# Fitting an antibody Fv to a helical site on a MarR family regulator

The site on this MarR family transcriptional regulator posed a mixed chemical problem. Its helices and adjoining loops set nonpolar side chains beside charged and polar ones, so a binder had to cover hydrophobic surface while finding partners for groups that it took out of water.

Target: MRSPTDARLAVLRELARDHVGDITTRMVQQLYVSKFGPGDWHDKARQDLAQLTGEGLLICDDTDPGRRVHRFNHAKGGHVHG

Starting Fv: VH: QVQLQESGPGLVKPSETLSLTCTVSGFSMDTNDWHWVRQAPGKGLEWLGVIYARGATVYNTPFTSRLTISVDTSKNQFSLKLSSVTAADTAVYYCARDFLTYLQHWGQGTLVTVSS VL: EIVLTQSPDFQSVTPKEKVTITCRASQSVSNFLHWYQQKPDQSPKLLIKHASVLVSGIPSRFSGSGSGTDFTLTINSLEAEDAATYYCQQLDYGRVTFGQGTKLEIK

Predicted complex (target, then binder):
Amino acid sequence: MRSPTDARLAVLRELARDHVGDITTRMVQQLYVSKFGPGDWHDKARQDLAQLTGEGLLICDDTDPGRRVHRFNHAKGGHVHG
Amino acid sequence: QVQLQESGPGLVKPSETLSLTCTVSGFSMDTNDWHWVRQAPGKGLEWLGVIYARGATVYNTPFTSRLTISVDTSKNQFSLKLSSVTAADTAVYYCARDFLTYLQHWGQGTLVTVSS
Amino acid sequence: EIVLTQSPDFQSVTPKEKVTITCRASQSVSNFLHWYQQKPDQSPKLLIKHASVLVSGIPSRFSGSGSGTDFTLTINSLEAEDAATYYCQQLDYGRVTFGQGTKLEIK
Repeated sequence: MRSPTDARLAVLRELARDHVGDITTRMVQQLYVSKFGPGDWHDKARQDLAQLTGEGLLICDDTDPGRRVHRFNHAKGGHVHG
Repeated sequence: QVQLQESGPGLVKPSETLSLTCTVSGFSMDTNDWHWVRQAPGKGLEWLGVIYARGATVYNTPFTSRLTISVDTSKNQFSLKLSSVTAADTAVYYCARDFLTYLQHWGQGTLVTVSS
Repeated sequence: EIVLTQSPDFQSVTPKEKVTITCRASQSVSNFLHWYQQKPDQSPKLLIKHASVLVSGIPSRFSGSGSGTDFTLTINSLEAEDAATYYCQQLDYGRVTFGQGTKLEIK
């Protein structure tokens, strides 16, 4: 059984692989509302994006501190099979 | 490949319970969300409900008193029970997999006819 | 509950024409709006995910656009095999709703 955090990260990994272009905290919040229902997702979305950035799946562009964006890291995130 | 396949009786008598099973291969039951959708002859798609990977269920409002969705992870199956059926419940029933808000994988569908 | 309203309900079309189908949501769904094709006696088949992302294996004549409440599916040069019924779909709190469907027929 997946933990709630593992469930969110699984969804976010798929969004990262599917999505062309920038991924914002707001986009991830909307996805979590759609999948998991109402809640305060802002901090969890930021945490989960930071987690995937730390793993190298995403590249973070935070040159504008009020508008942090992420995108898929093509150099690292293309292989997931065991 | 992920495969979903519906099974169950094709004919159910009015007032009885419609019971279907969807057998899943290619994915673990506890990593995906599993939906039932139906389509009456000549009509559009009607969502019935979902069972989440974590076991919680959400049912479409008209069905909340009659519908039960359950999962058996040891058999890689999830099931639908719809009680007190009438002719209006005659439809093709689909099972489907959701992971990222869209239903990527569908079963082939099974027609259930409610008739005396 | 989010209601999806498609337009038109039916359209009779000639091959090579550009066909546009719209879907309007009663509330914003951001870009989490998806399009399906269904041929007679078949399961629905996903065409477009997240408003505009073409699913692998779907012909490039299909495209999607929109965000928020107003969405469009476009077939940019209709082929005969595109005669089918098309549905939009969203998911909110696990709840799925479909549009009522748009049937395309070949003249």

All structures, and all verdicts on binding, were computed rather than measured. Residues are numbered sequentially along each chain, not by an antibody scheme.

In the starting model, heavy-chain Asp33 and Asp98 formed salt bridges with target Lys35, while light-chain Lys49 and heavy-chain Tyr102 engaged target Asp18. Heavy-chain Phe99 and Leu100 and light-chain Phe32 lay against the helices.

## 1. Light-chain Asn31Ile

Light-chain Asn31Ile improved predicted affinity and became the running best. In CDR-L1, the asparagine had only grazed target His19, whereas isoleucine packed against target Met27. A branched hydrocarbon probably suited the methionine better than a polar amide did.

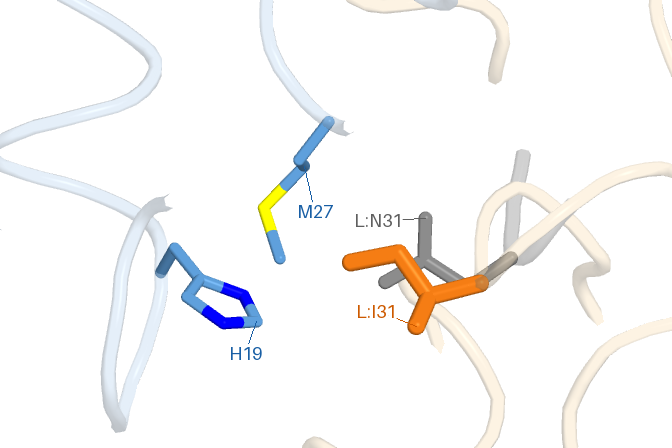
Light-chain Asn31Ile near target His19 and Met27, with the old side chain gray, the new one orange and target residues blue. Here and below, any dashes link polar atoms that lie close in one sampled model; a bond that most other predictions lack is treated as absent in the text.

## 2. Heavy-chain Thr31Glu/Asp33Lys/Arg54Pro/Thr101Asn

This set of swaps was predicted to underperform the running best and was dropped. In CDR-H1, Glu31 gained a salt bridge with target Arg2, but Lys33 exchanged the bridge to target Lys35 for a hydrogen bond to the backbone of target Ser34. Heavy-chain position 101 shifted from target Lys35 to Ser34, and Pro54 made no steady contact. Heavy-chain Asp98 and Tyr102 also lost their polar partners. Placing a lysine near a target lysine was a plausible cost, although no swap was isolated.

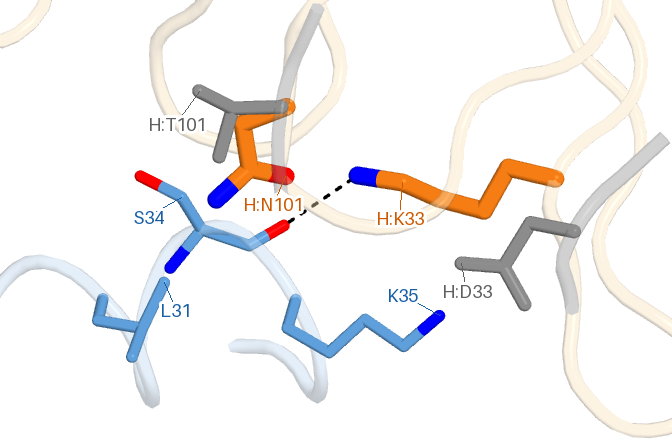
Heavy-chain Thr101Asn/Asp33Lys with target Leu31, Ser34 and Lys35.

## 3. Heavy-chain Arg54Asp

Heavy-chain Arg54Asp seemed to leave modelled affinity intact and was not kept. The CDR-H2 arginine had brushed target Arg2, and aspartate found no lasting partner. Tolerance of a charge reversal suggested a peripheral position.

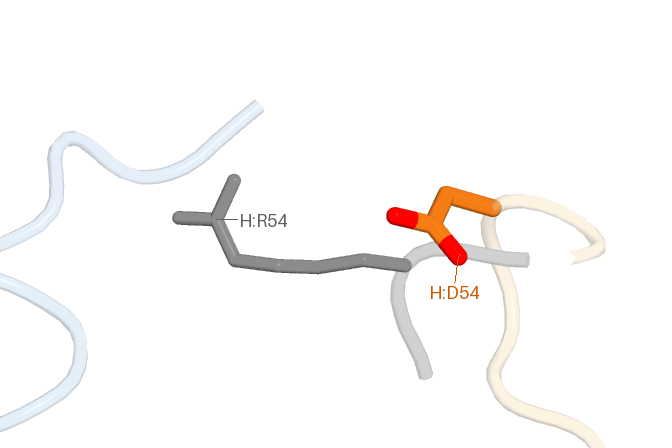
Heavy-chain Arg54Asp, with the old binder laid onto the new pose and no target residue close enough to draw.

## 4. Light-chain Ile31Ser/Val53Thr/Leu91Gly/Tyr93Leu

These swaps greatly weakened predicted affinity and were discarded. The candidate could not be placed reliably, so its contacts were unknown. Previously, light-chain Ile31 had covered target Met27, light-chain Val53 had met target Val20, and light-chain Tyr93 had spanned target Val33, Gly37 and Pro38. Trimming side chains in all three light-chain loops may have removed too much packing surface.

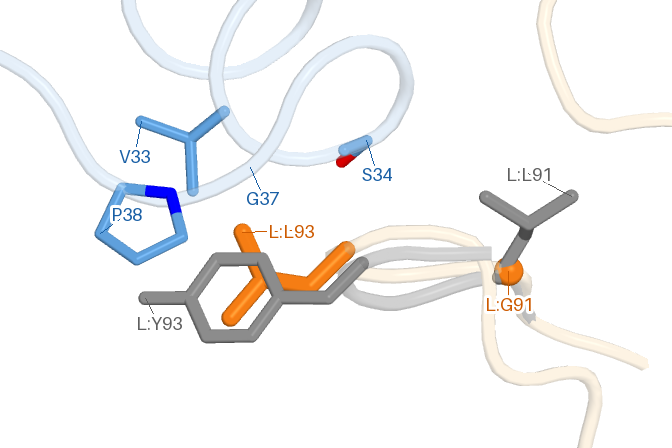
Light-chain Tyr93Leu/Leu91Gly laid onto the earlier pose, with target Val33, Ser34, Gly37 and Pro38.

## 5. Heavy-chain Asp30Phe/Tyr102Arg and light-chain Lys49Asn/His50Phe

In the predictions, this candidate fell far below the running best. No dependable pose emerged. The swaps replaced two partners of target Asp18, heavy-chain Tyr102 and the light-chain framework residue Lys49, along with light-chain His50, which had hydrogen-bonded to target His19. Dismantling this polar cluster probably mattered more than changing the marginal heavy-chain Asp30.

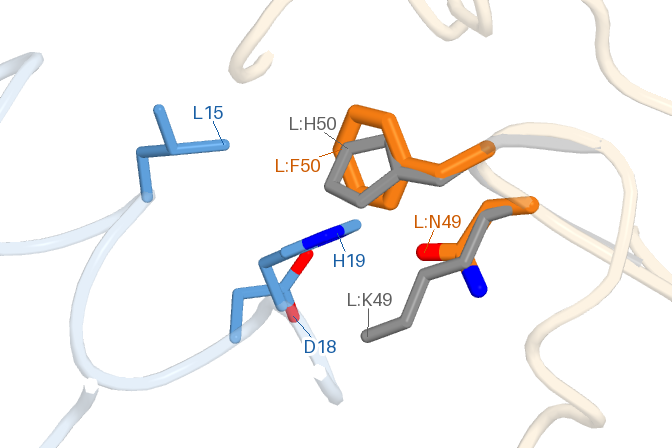
Light-chain His50Phe/Lys49Asn laid onto the earlier pose, with target Leu15, Asp18 and His19.

## 6. Light-chain Leu91Asn

Light-chain Leu91Asn appeared to diminish computed affinity and was rejected. In CDR-L3, asparagine turned a glancing contact with target Ser34 into a hydrogen bond. However, light-chain Tyr93 lost its backbone bond to that serine, and heavy-chain Asp98 lost its bridge to target Lys35. The new bond evidently did not repay the disturbance around it.

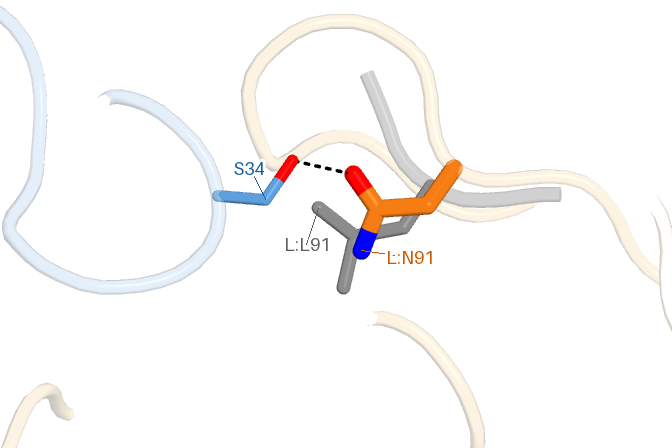
Light-chain Leu91Asn beside target Ser34, with the old binder laid onto the new pose.

## 7. Heavy-chain Gln104Ser

Heavy-chain Gln104Ser left predicted affinity about as it was and was not adopted. Although the position belonged to CDR-H3, neither side chain steadily contacted the target, which probably explained the indifference.

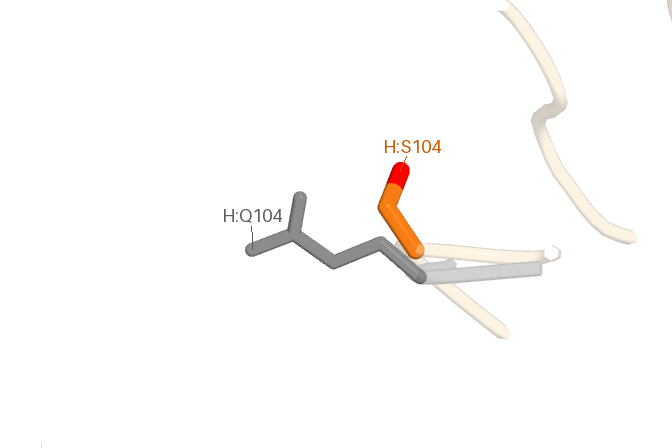
Heavy-chain Gln104Ser, with no target residue near enough to show.

## 8. Heavy-chain Tyr52His

Heavy-chain Tyr52His was computed to roughly match the running best, which stayed in place. Either ring at this CDR-H2 position only skimmed target Lys35, and small packing changes elsewhere brought no clear net benefit.

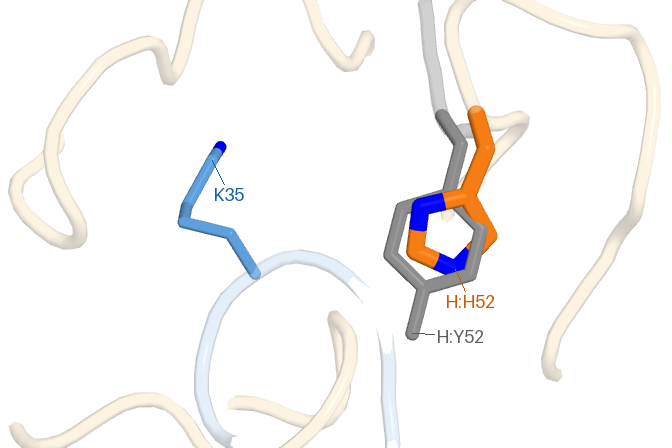
Heavy-chain Tyr52His beside target Lys35.

## 9. Heavy-chain Arg54Lys/Leu100Ile and light-chain Lys49Ser/His50Gln

This combination seemed to diminish predicted affinity sharply and was set aside. Its pose was uncertain. In the running best, heavy-chain Leu100 had rested on target Val11, Glu14, Leu15 and Asp18, a surface that a β-branched isoleucine might fit differently. As in candidate 5, light-chain Lys49 and His50 were both replaced, again implicating their bonds to target Asp18 and His19 without isolating either.

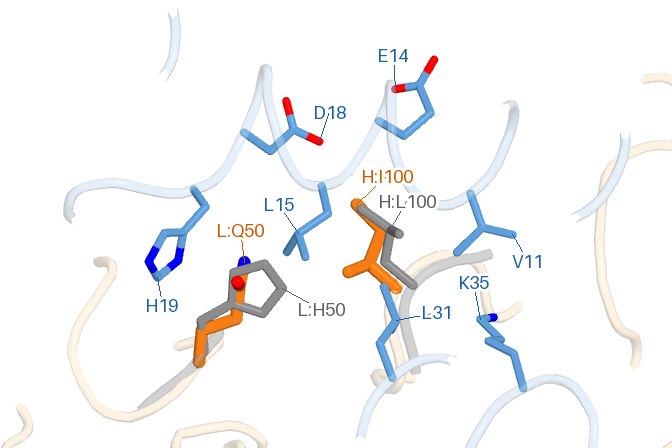
Heavy-chain Leu100Ile and light-chain His50Gln with target Val11, Glu14, Leu15, Asp18, His19, Leu31 and Lys35.

## 10. Heavy-chain Arg54Leu/Leu100Tyr and light-chain Ile31Val/His50Tyr

These swaps left modelled affinity essentially unchanged and were not carried forward. Heavy-chain Tyr100 kept contact with target Val11 and Glu14 and gained a backbone hydrogen bond to target Lys35. Light-chain Tyr50 took over the packing on target Leu15 and Asp18 and bonded to target Glu14, as did heavy-chain Tyr102 after leaving Asp18. Light-chain Val31 met target His19 instead of Met27, and heavy-chain Leu54 reached target Met1. Gains and losses apparently balanced.

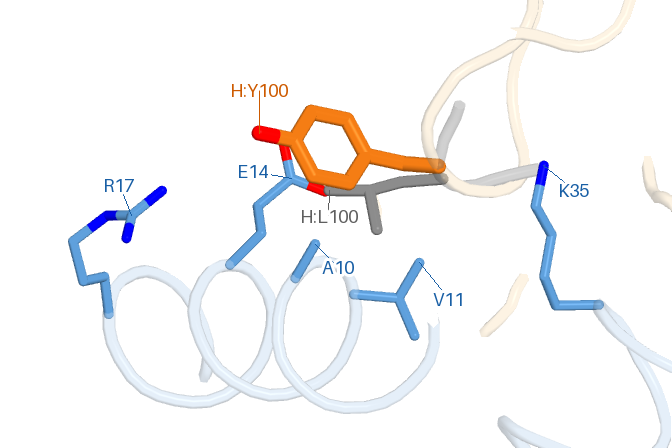
Heavy-chain Leu100Tyr with target Ala10, Val11, Glu14, Arg17 and Lys35, the old binder laid onto the new pose.

## 11. Light-chain Tyr93Trp

Light-chain Tyr93Trp was predicted to outperform the running best by a wide margin and replaced it. Tryptophan kept the backbone bond to target Ser34 and the packing on target Gly37 and Pro38, though not on Val33. A broad indole may have suited that glycine–proline surface. Packing also grew elsewhere: heavy-chain Leu100 reached target Leu31, and light-chain Ile31 and His50 reached target Val20 and Leu15, respectively. Part of the gain may therefore have come from better overall seating.

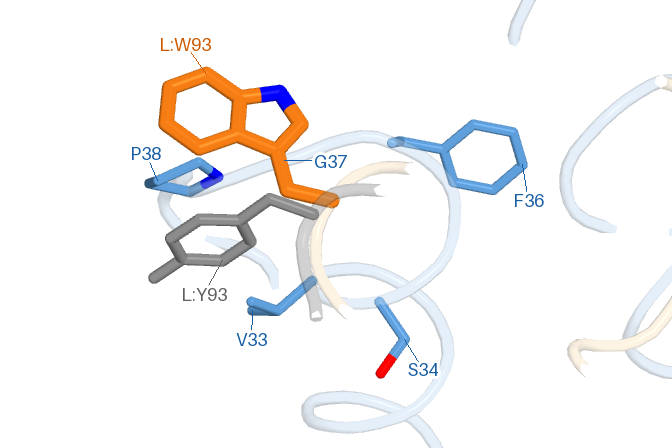
Light-chain Tyr93Trp with target Val33, Ser34, Phe36, Gly37 and Pro38.

## 12. Heavy-chain Tyr102Pro and light-chain Ser30Gly/Asp92Asn/Trp93Leu

This set appeared to reduce computed affinity severely and was dropped. It gave no trustworthy pose. Proline could not supply the hydrogen bond from heavy-chain Tyr102 to target Asp18 and may have distorted CDR-H3. Glycine removed a light-chain side chain beside target Gln30, and the CDR-L3 swaps altered the residues facing target Val33 to Pro38. This candidate alone could not apportion the loss.

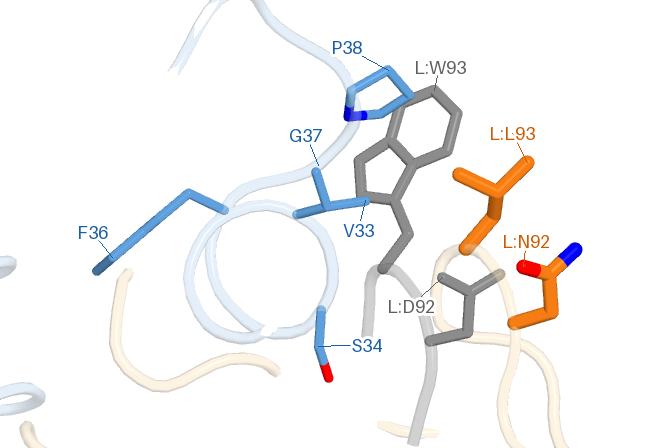
Light-chain Trp93Leu/Asp92Asn with target Val33, Ser34, Phe36, Gly37 and Pro38.

## 13. Heavy-chain Asp98Ser and light-chain Ser30Asn/Asp92Asn/Trp93Leu

Together these swaps improved predicted affinity, and all four entered the running best. Light-chain Asn92 hydrogen-bonded to target Gln30 and Ser34, where aspartate had made only faint contact. Light-chain Asn30 extended its position's packing to target Met27, and light-chain Leu93 covered target Val33, Gly37 and Pro38. Heavy-chain Ser98 gave up a salt bridge with target Lys35, while heavy-chain Leu100 gained a backbone hydrogen bond to that lysine.

No single swap could be credited. Since Asp92Asn/Trp93Leu also occurred in candidate 12, that earlier loss more likely involved heavy-chain Tyr102Pro, light-chain Ser30Gly or both.

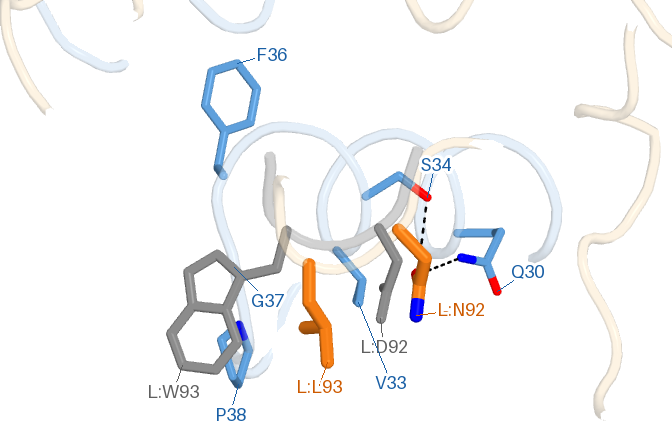
Light-chain Trp93Leu/Asp92Asn with target Gln30, Val33, Ser34, Phe36, Gly37 and Pro38.

## 14. Heavy-chain Asp33Gln

Heavy-chain Asp33Gln underperformed the running best in the calculations and was not retained. The remaining salt bridge to target Lys35 dwindled to a slight touch. Heavy-chain Leu100 and Thr101 also lost their contacts with that lysine, although heavy-chain Thr31 gained a backbone bond to it. A neutral amide apparently could not stand in for the carboxylate.

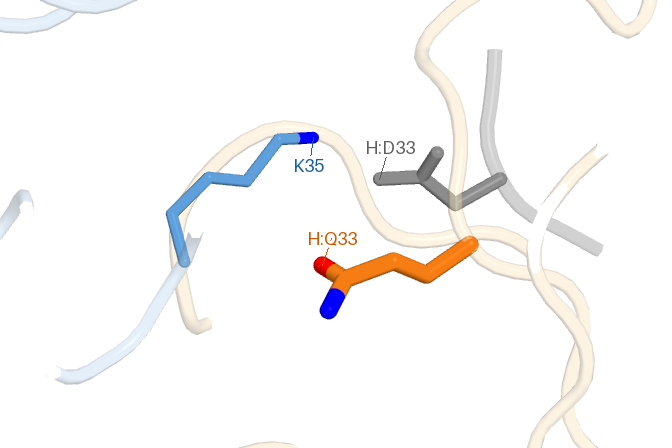
Heavy-chain Asp33Gln beside target Lys35.

## 15. Heavy-chain Asp30Tyr/Asp33Tyr and light-chain Ser28Arg/Asn92Tyr

These swaps seemed to lower modelled affinity greatly and were rejected. Heavy-chain Tyr33 lay against target Lys35 without pairing its charge, and light-chain Tyr92 traded hydrogen bonds to target Gln30 and Ser34 for packing on Val33. The other two positions remained peripheral. Aromatic bulk was probably a poor substitute for matched polar interactions.

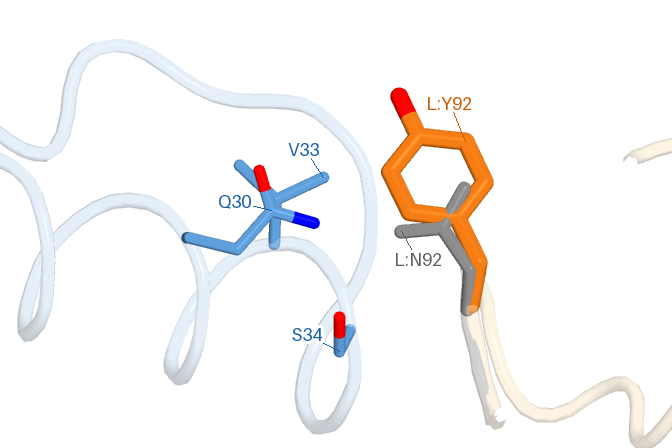
Light-chain Asn92Tyr with target Gln30, Val33 and Ser34.

## 16. Heavy-chain Thr31Met/Ala53Glu/Leu100Trp and light-chain Phe32Glu

This candidate weakened predicted affinity by a large margin and was discarded. Light-chain Phe32 had covered target Leu15, Met27, Gln30 and Leu31, whereas glutamate merely brushed target His19. The pose shifted, and heavy-chain Trp100 occupied the vacated patch. Heavy-chain Met31 reached target Ala10 and Val11, while heavy-chain Glu53 found no partner. A charge facing a largely nonpolar patch, combined with a bulkier CDR-H3, may have forced a poorer fit.

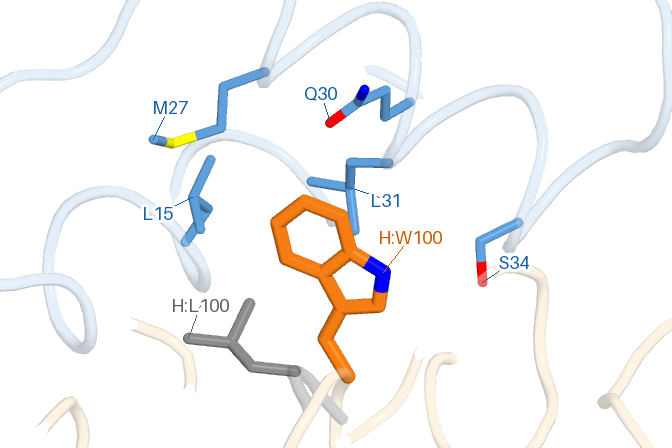
Heavy-chain Leu100Trp with target Leu15, Met27, Gln30, Leu31 and Ser34, the old binder laid onto the new pose.

## The final design and what the predictions favored

Candidate 13 was the overall best, with a confident modelled interface and far better predicted binding than the start. It carried heavy-chain Asp98Ser and light-chain Ser30Asn/Asn31Ile/Asp92Asn/Tyr93Leu.

Final Fv: VH: QVQLQESGPGLVKPSETLSLTCTVSGFSMDTNDWHWVRQAPGKGLEWLGVIYARGATVYNTPFTSRLTISVDTSKNQFSLKLSSVTAADTAVYYCARSFLTYLQHWGQGTLVTVSS VL: EIVLTQSPDFQSVTPKEKVTITCRASQSVNIFLHWYQQKPDQSPKLLIKHASVLVSGIPSRFSGSGSGTDFTLTINSLEAEDAATYYCQQLNLGRVTFGQGTKLEIK

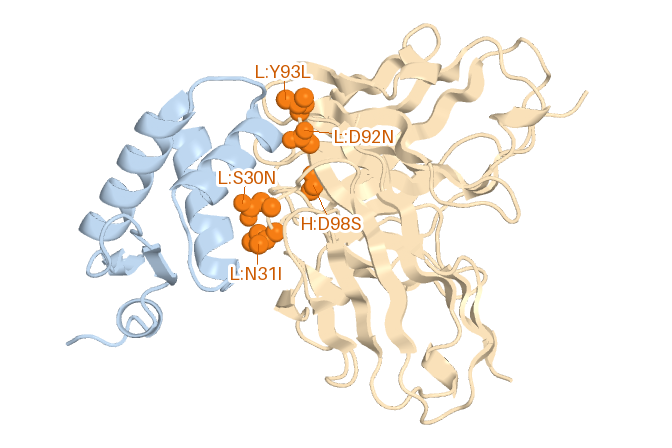
The final complex, with the target pale blue, the binder pale orange and side chains that differ from the start as orange spheres.

The predictions favored nonpolar cover for the helices: heavy-chain Phe99 and Leu100 along target Ala10 to Leu15, and light-chain Ile31 and Phe32 around target Met27. Over target Gly37 and Pro38, they favored a hydrophobic side chain at light-chain position 93, where tryptophan beat tyrosine and leucine served in the final combination.

They also favored matched polar partners: an acid at heavy-chain position 33 for target Lys35 and, on evidence from combined swaps only, light-chain Lys49 with nearby hydrogen-bonding rings for target Asp18, and light-chain Asn92 for target Gln30 and Ser34. Single swaps at heavy-chain positions 52, 54 and 104 mattered little.

The predictions argued against neutralizing heavy-chain Asp33 or placing asparagine at light-chain position 91. Less directly, they argued against stripping light-chain Lys49 and His50 together, putting proline or arginine at heavy-chain position 102, or replacing light-chain Phe32 with an acid.